Student: The target is a winged helix DNA-binding domain-containing protein from the Terrabacteria group.

Target sequence: MNARDLTDVDRTIHAPARLMIMTILKGADVDFVYLLRETGLSKGNLATHLAKLEASGYVGVHKEGRGTLSKTTYRMTGAGQAAFARYREQLQRIVDSTAPRGRLEPG

Starting nanobody, numbered sequentially: QVQLVESGGGLVQAGGSLRLSCAASGISVSDYIMAWYRQDPGKQRALVARIFAAGPTEYDDSVKGRFTISRDNAKNTVHLQMNSLKPEDTAVYYCNAKLGFLSPDYWGQGTQVTVSS

In silico complex, binder last:
Amino acid sequence: MNARDLTDVDRTIHAPARLMIMTILKGADVDFVYLLRETGLSKGNLATHLAKLEASGYVGVHKEGRGTLSKTTYRMTGAGQAAFARYREQLQRIVDSTAPRGRLEPG
Amino acid sequence: QVQLVESGGGLVQAGGSLRLSCAASGISVSDYIMAWYRQDPGKQRALVARIFAAGPTEYDDSVKGRFTISRDNAKNTVHLQMNSLKPEDTAVYYCNAKLGFLSPDYWGQGTQVTVSS
């Protein structure tokens, strides 16, 4: 592992706000208000981070119901799930590269 | 001001190829969902191909294997390579840019593609 490998992490995911959002969406499809509460972000900041995740193709928006009572939810897409899995693997390699010599720590 | 300017349309014989280009200003194509839509007379615009900022692409089933969407970040352009063209591909093609659900769409003025038998 050389230092350049450590800079190949997905920068769309590797940001505190977007990592929080992806982690929440890994567990459930949720609406904007839930994300606002759970992340503690301002409305504008959350909307900006969601837009970046949507533009990347990692998060999708799904409308349920119809008429005046439609409900909008956010979900992690298949591409998002794959990217998050790759991100986790890359992060694990970074963690392993900092481990003390002569020892292996199980996950 | 966001501007999307399409070029590369024209008249081509069936089986031929065209390459559509979309030059963007006011946005970076590397940050947006970029897409090509088509509009047939009397119908709503329909998605043809989409490329997400992280690289994933989506295609309408009728164009899979024949059309390829690509992005050139250095030139701030998006392209649609259209191969094995059929008369049914005749339509006005529009470039589209969108950041996310709560963000506005941006549209070009369209370019005509006509495929003759």

Tutor: All structures and outcomes here are computed predictions, untested by experiment.

Student: The first step is Tyr32→Phe in the binder's CDR1, where the tyrosine grazes target Ala55. Would this variant outcompete the starting design?

Tutor: No, it is predicted to lose, with no reliable docking. The hydroxyl may matter, though that faint contact doesn't explain why.

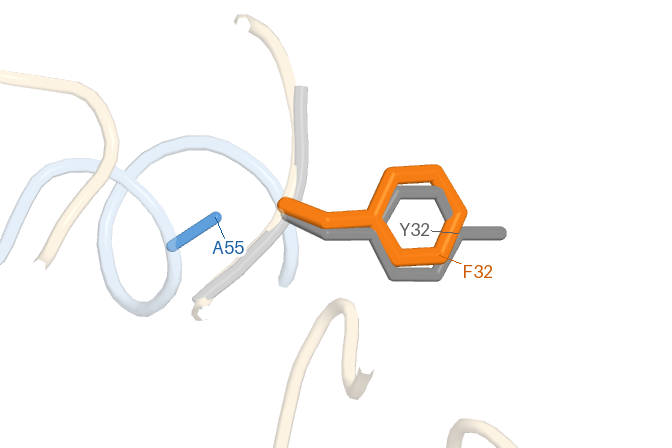
Tyr32→Phe near target Ala55, with the old side chain gray, the new one orange and target residues blue. These views use one predicted model apiece and draw its polar contacts as dashes; the text follows the consensus of the predictions, so the two can differ.

Student: In CDR3, Leu99 rests on target Ala51 and hydrogen-bonds backbone to backbone with Ala55, while Gly100 brushes target Ala51 and Glu54. Should Leu99→Asn with Gly100→Phe keep, gain or lose binding?

Tutor: Likely lose a great deal; no convincing complex forms. Either lost hydrophobic packing or crowding against the target helix could be responsible.

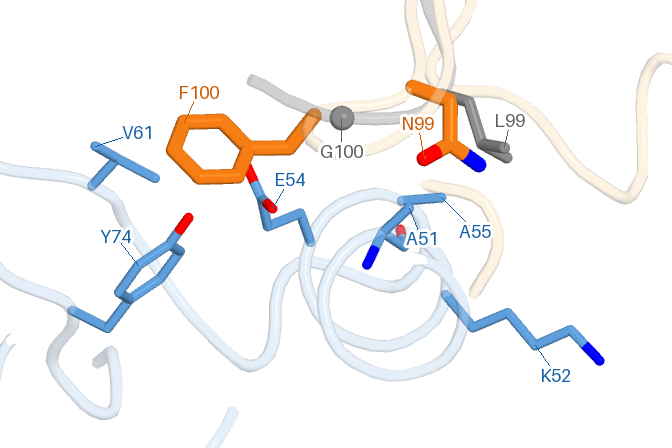
Leu99→Asn and Gly100→Phe laid onto the earlier pose, near target Ala51, Glu54 and Ala55.

Student: In CDR2, Phe52 covers target Ala55, Ser56 and Gly57, and Ala54 meets target Ser56 and Tyr58. What is the expected outcome of Phe52→Ala with Ala54→Leu?

Tutor: Probably greatly diminished binding, with no dependable placement. Removing the ring could leave a gap, or leucine could crowd its neighbors.

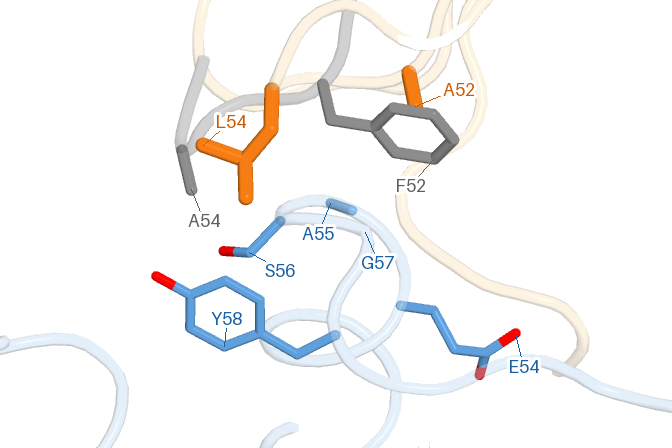
Phe52→Ala and Ala54→Leu beside target Ala55, Ser56, Gly57 and Tyr58.

Student: Would the binder bind better or worse after Leu99→Met, at the position lying against target Ala51?

Tutor: Better, by prediction, so it becomes the running best. Methionine keeps the Ala51 packing and the backbone bond to Ala55. Its flexible, unbranched chain may settle more easily on that small methyl group.

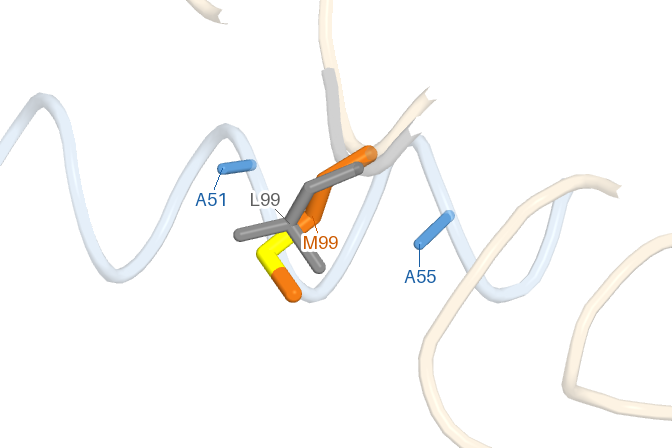
Leu99→Met beside target Ala51 and Ala55.

Student: CDR3's Leu102 leans on the target's Phe32. Would Leu102→Ile outcompete the running best?

Tutor: No, it would plausibly lose badly, and its position becomes uncertain. Both are equally large, so branching next to the backbone may be the trouble.

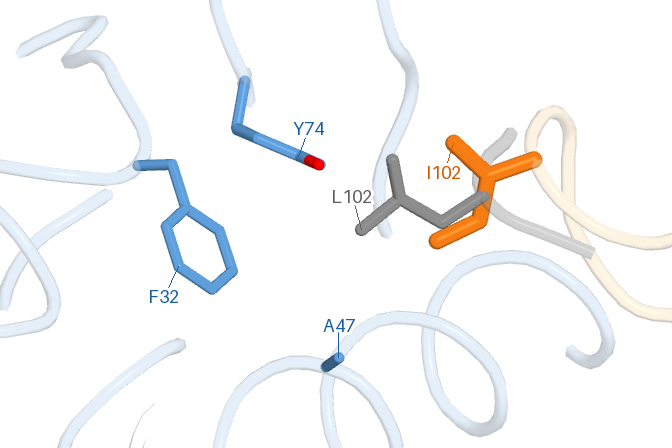
Leu102→Ile near target Phe32, Ala47 and Tyr74.

Student: CDR3's Phe101 makes a backbone hydrogen bond to target Glu54 and lies across Val61, Lys63 and Thr72. Is Phe101→Pro expected to keep, gain or lose binding?

Tutor: Likely lose heavily, without a trustworthy pose. Proline lacks both a backbone NH and an aromatic ring to cover those strand residues; either could matter.

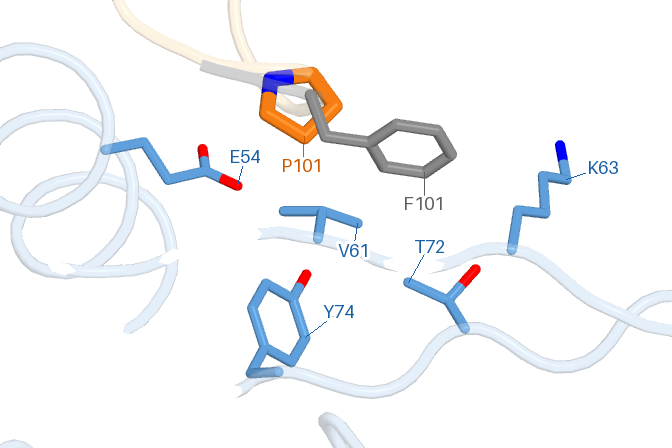
Phe101→Pro near target Glu54, Val61, Lys63 and Thr72.

Student: What is the expected outcome of Met99→Trp, where methionine contacts target Ala51 and Ala55?

Tutor: Probably much weaker binding, with no settled arrangement. The rigid indole seems too bulky for a spot where the two backbones meet.

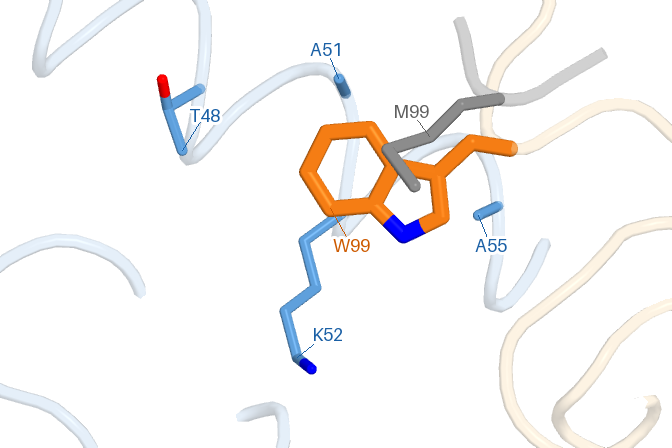
Met99→Trp near target Ala51, Lys52 and Ala55.

Student: Would binding be better or worse after Leu102→Phe, replacing the leucine against target Phe32?

Tutor: Better in the prediction, and it carries forward. The ring only skims target Tyr74, so contacts hardly explain the gain. Like leucine, it avoids isoleucine's early branch, which may suit the loop.

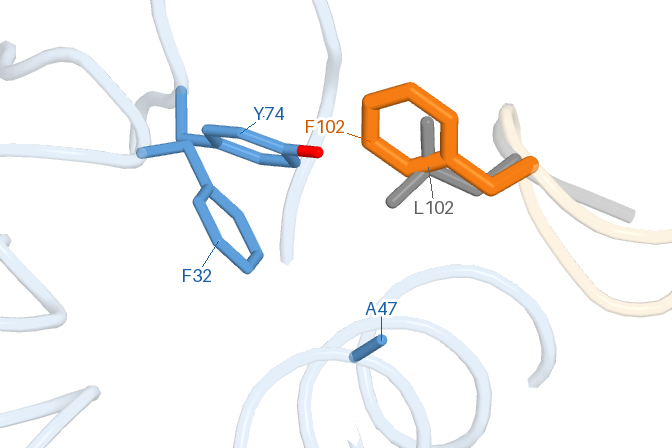
Leu102→Phe near target Phe32, Ala47 and Tyr74.

Student: Binder Tyr32 lightly touches target Ala55, and Gly100 grazes target Ala51 and Glu54. Would Tyr32→Phe with Gly100→Asn outcompete the running best?

Tutor: No, it is predicted to fall far behind, with no credible docking. Tyr32→Phe already fares worse alone, so asparagine's share is unclear.

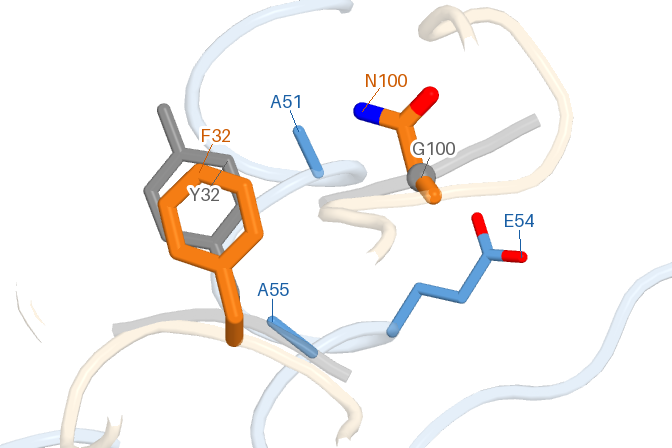
Tyr32→Phe and Gly100→Asn near target Ala51, Glu54 and Ala55.

Student: CDR1's Ile33 presses on target Ala55. Should Ile33→Ala keep, gain or lose binding?

Tutor: Likely gain, making it the running best. Alanine scarcely reaches Ala55, but binder Pro56 now meets target Ala79. Less bulk may let CDR2 settle closer.

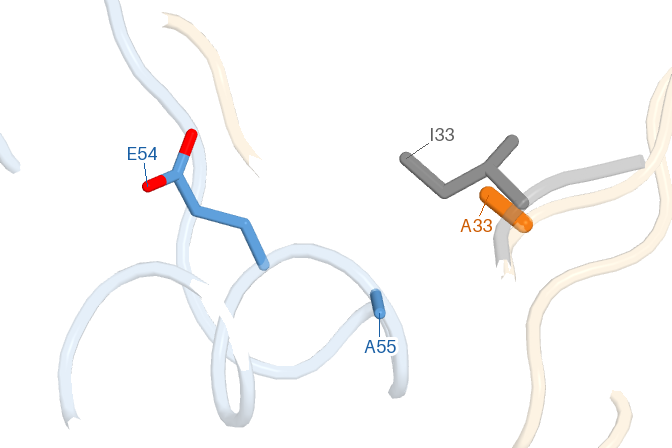
Ile33→Ala beside target Glu54 and Ala55.

Student: What is the expected outcome of Gly100→Tyr, where glycine just brushes target Ala51 and Glu54?

Tutor: Probably sharply diminished binding, with no reliable pose. This isolates position 100, suggesting that it has little room or needs glycine's backbone freedom.

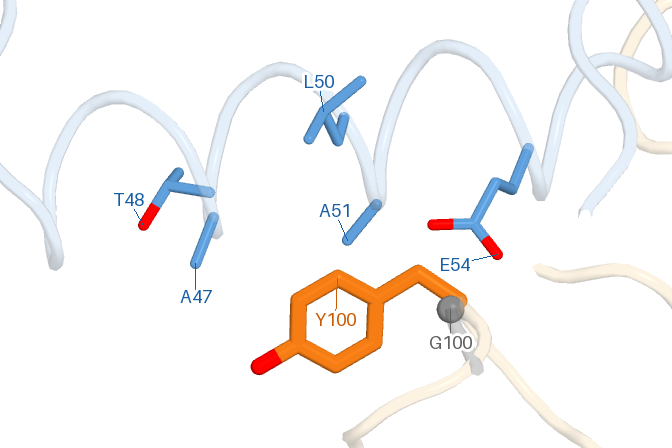
Gly100→Tyr laid onto the earlier pose, near target Ala47, Ala51 and Glu54.

Student: Binder Ala54 nestles against target Ser56 and Tyr58, sharing a backbone hydrogen bond with Ser56. Better or worse after Ala54→Thr?

Tutor: Worse, the prediction says. Threonine still touches both and bonds to Ser56's backbone, but the backbone-to-backbone bond goes. Binder Phe52 also leaves target Ala55, and Pro56 leaves target Ala79, as though the extra bulk shifts CDR2.

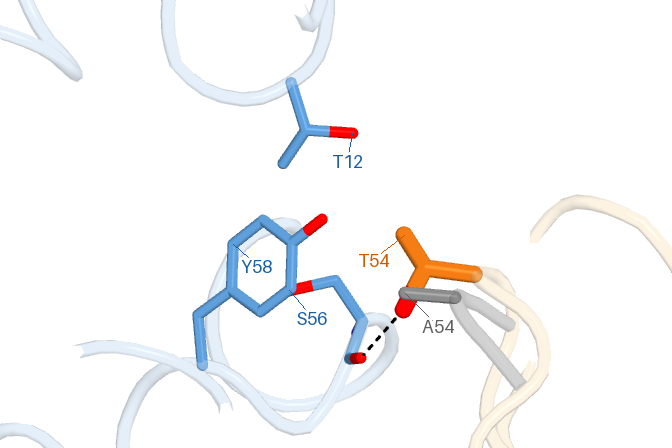
Ala54→Thr beside target Ser56 and Tyr58.

Student: In the running best, Phe102 now rests on target Thr72. Would Phe102→Val outcompete it?

Tutor: No, plausibly it would lose by a wide margin. Valine makes no consistent target contact. It is short and branches like isoleucine, and both features may hurt.

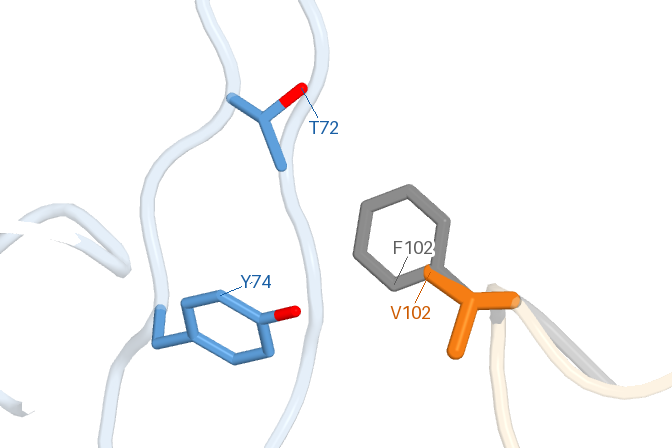
Phe102→Val near target Thr72 and Tyr74.

Student: Binder Ala33 grazes target Ala55, while Met99 contacts target Ala51 and bonds to Ala55's backbone. Should Ala33→Ile with Met99→Lys keep, gain or lose binding?

Tutor: Likely lose substantially. Isoleucine regains its Ala55 packing and lysine keeps methionine's contacts, so contacts don't explain it. Undoing the favorable alanine and adding a charge could both contribute.

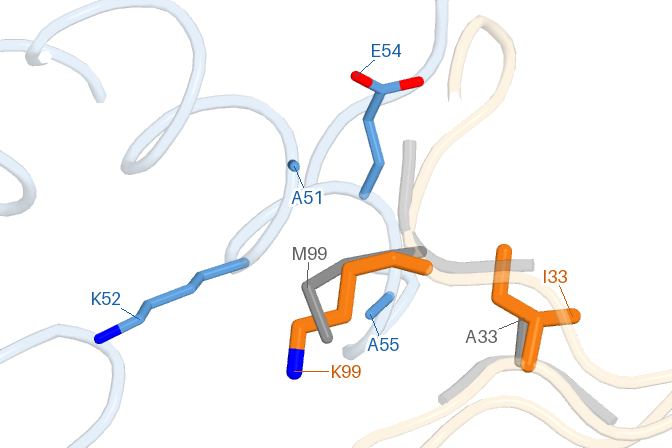
Ala33→Ile and Met99→Lys near target Ala51, Lys52 and Ala55.

Student: CDR2's Ala53 pairs its backbone with target Ala55, and Phe101 bonds to target Glu54 while covering Val61 and Lys63. What is expected of Ala53→Ser with Phe101→Tyr?

Tutor: Probably improved binding, and both are kept. Serine retains the backbone pairing and adds hydrogen bonds to the backbones of target Ala55 and Ser56, while tyrosine preserves phenylalanine's contacts. Serine's hydroxyl may satisfy free carbonyls at the helix end, but neither substitution can be credited separately.

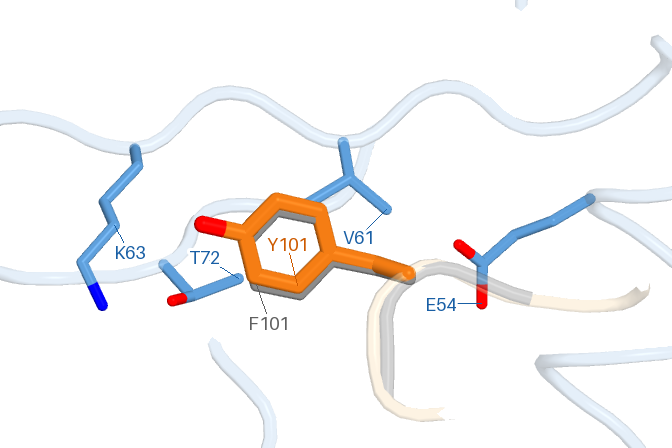
Phe101→Tyr beside target Glu54, Val61, Lys63 and Thr72.

Student: Met99 still sits on target Ala51, bonded to Ala55's backbone. Better or worse after Met99→Lys alone?

Tutor: Worse, as modelled, so methionine stays. Lysine hardly reaches Ala51 and loses the backbone bond, while binder Phe102 moves from target Thr72 to target Phe32. A charge probably suits this nonpolar patch poorly, especially near target Lys52.

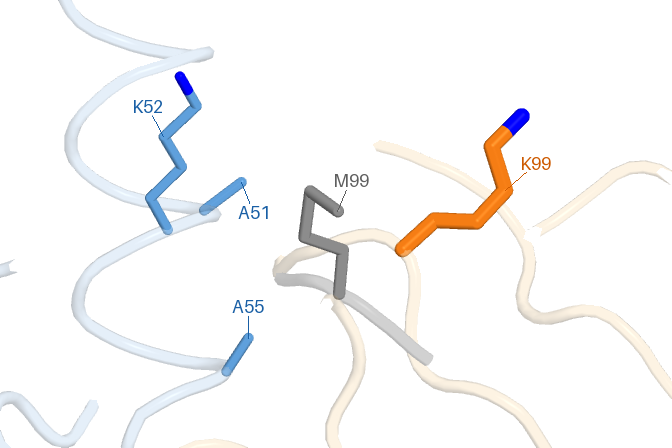
Met99→Lys near target Ala51, Lys52 and Ala55.

Student: Which design is best overall?

Tutor: The one carrying Ile33→Ala, Ala53→Ser, Leu99→Met, Phe101→Tyr and Leu102→Phe. It is predicted to bind far better than the start, with a confidently modelled interface.

Final sequence: QVQLVESGGGLVQAGGSLRLSCAASGISVSDYAMAWYRQDPGKQRALVARIFSAGPTEYDDSVKGRFTISRDNAKNTVHLQMNSLKPEDTAVYYCNAKMGYFSPDYWGQGTQVTVSS

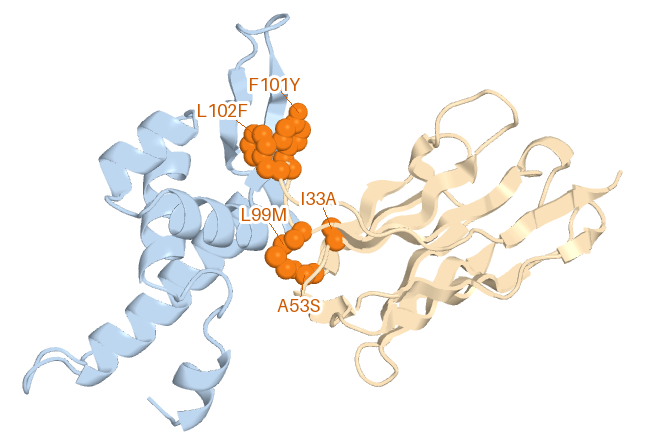
The final complex, with the target pale blue, the binder pale orange and side chains that differ from the start as orange spheres.

Student: What does this target want from a binder?

Tutor: The predictions favor gripping the helix around target Ala55 with backbone hydrogen bonds from both CDR2 and CDR3. In CDR2, Phe52 covers target Ala55 through Gly57, small residues at 53 and 54 bond to the helix end, and Pro56 meets target Ala79. In CDR3, they favor flexible, nonpolar methionine at 99 against target Ala51, glycine at 100, an aromatic at 101 over target Val61 and Lys63 with its backbone bonded to Glu54, and phenylalanine at 102 by target Thr72. In CDR1, they favor tyrosine at 32 and a small residue at 33.

They disfavor charge or a large ring at 99, added bulk at 54 or 100, proline at 101, and isoleucine or valine at 102.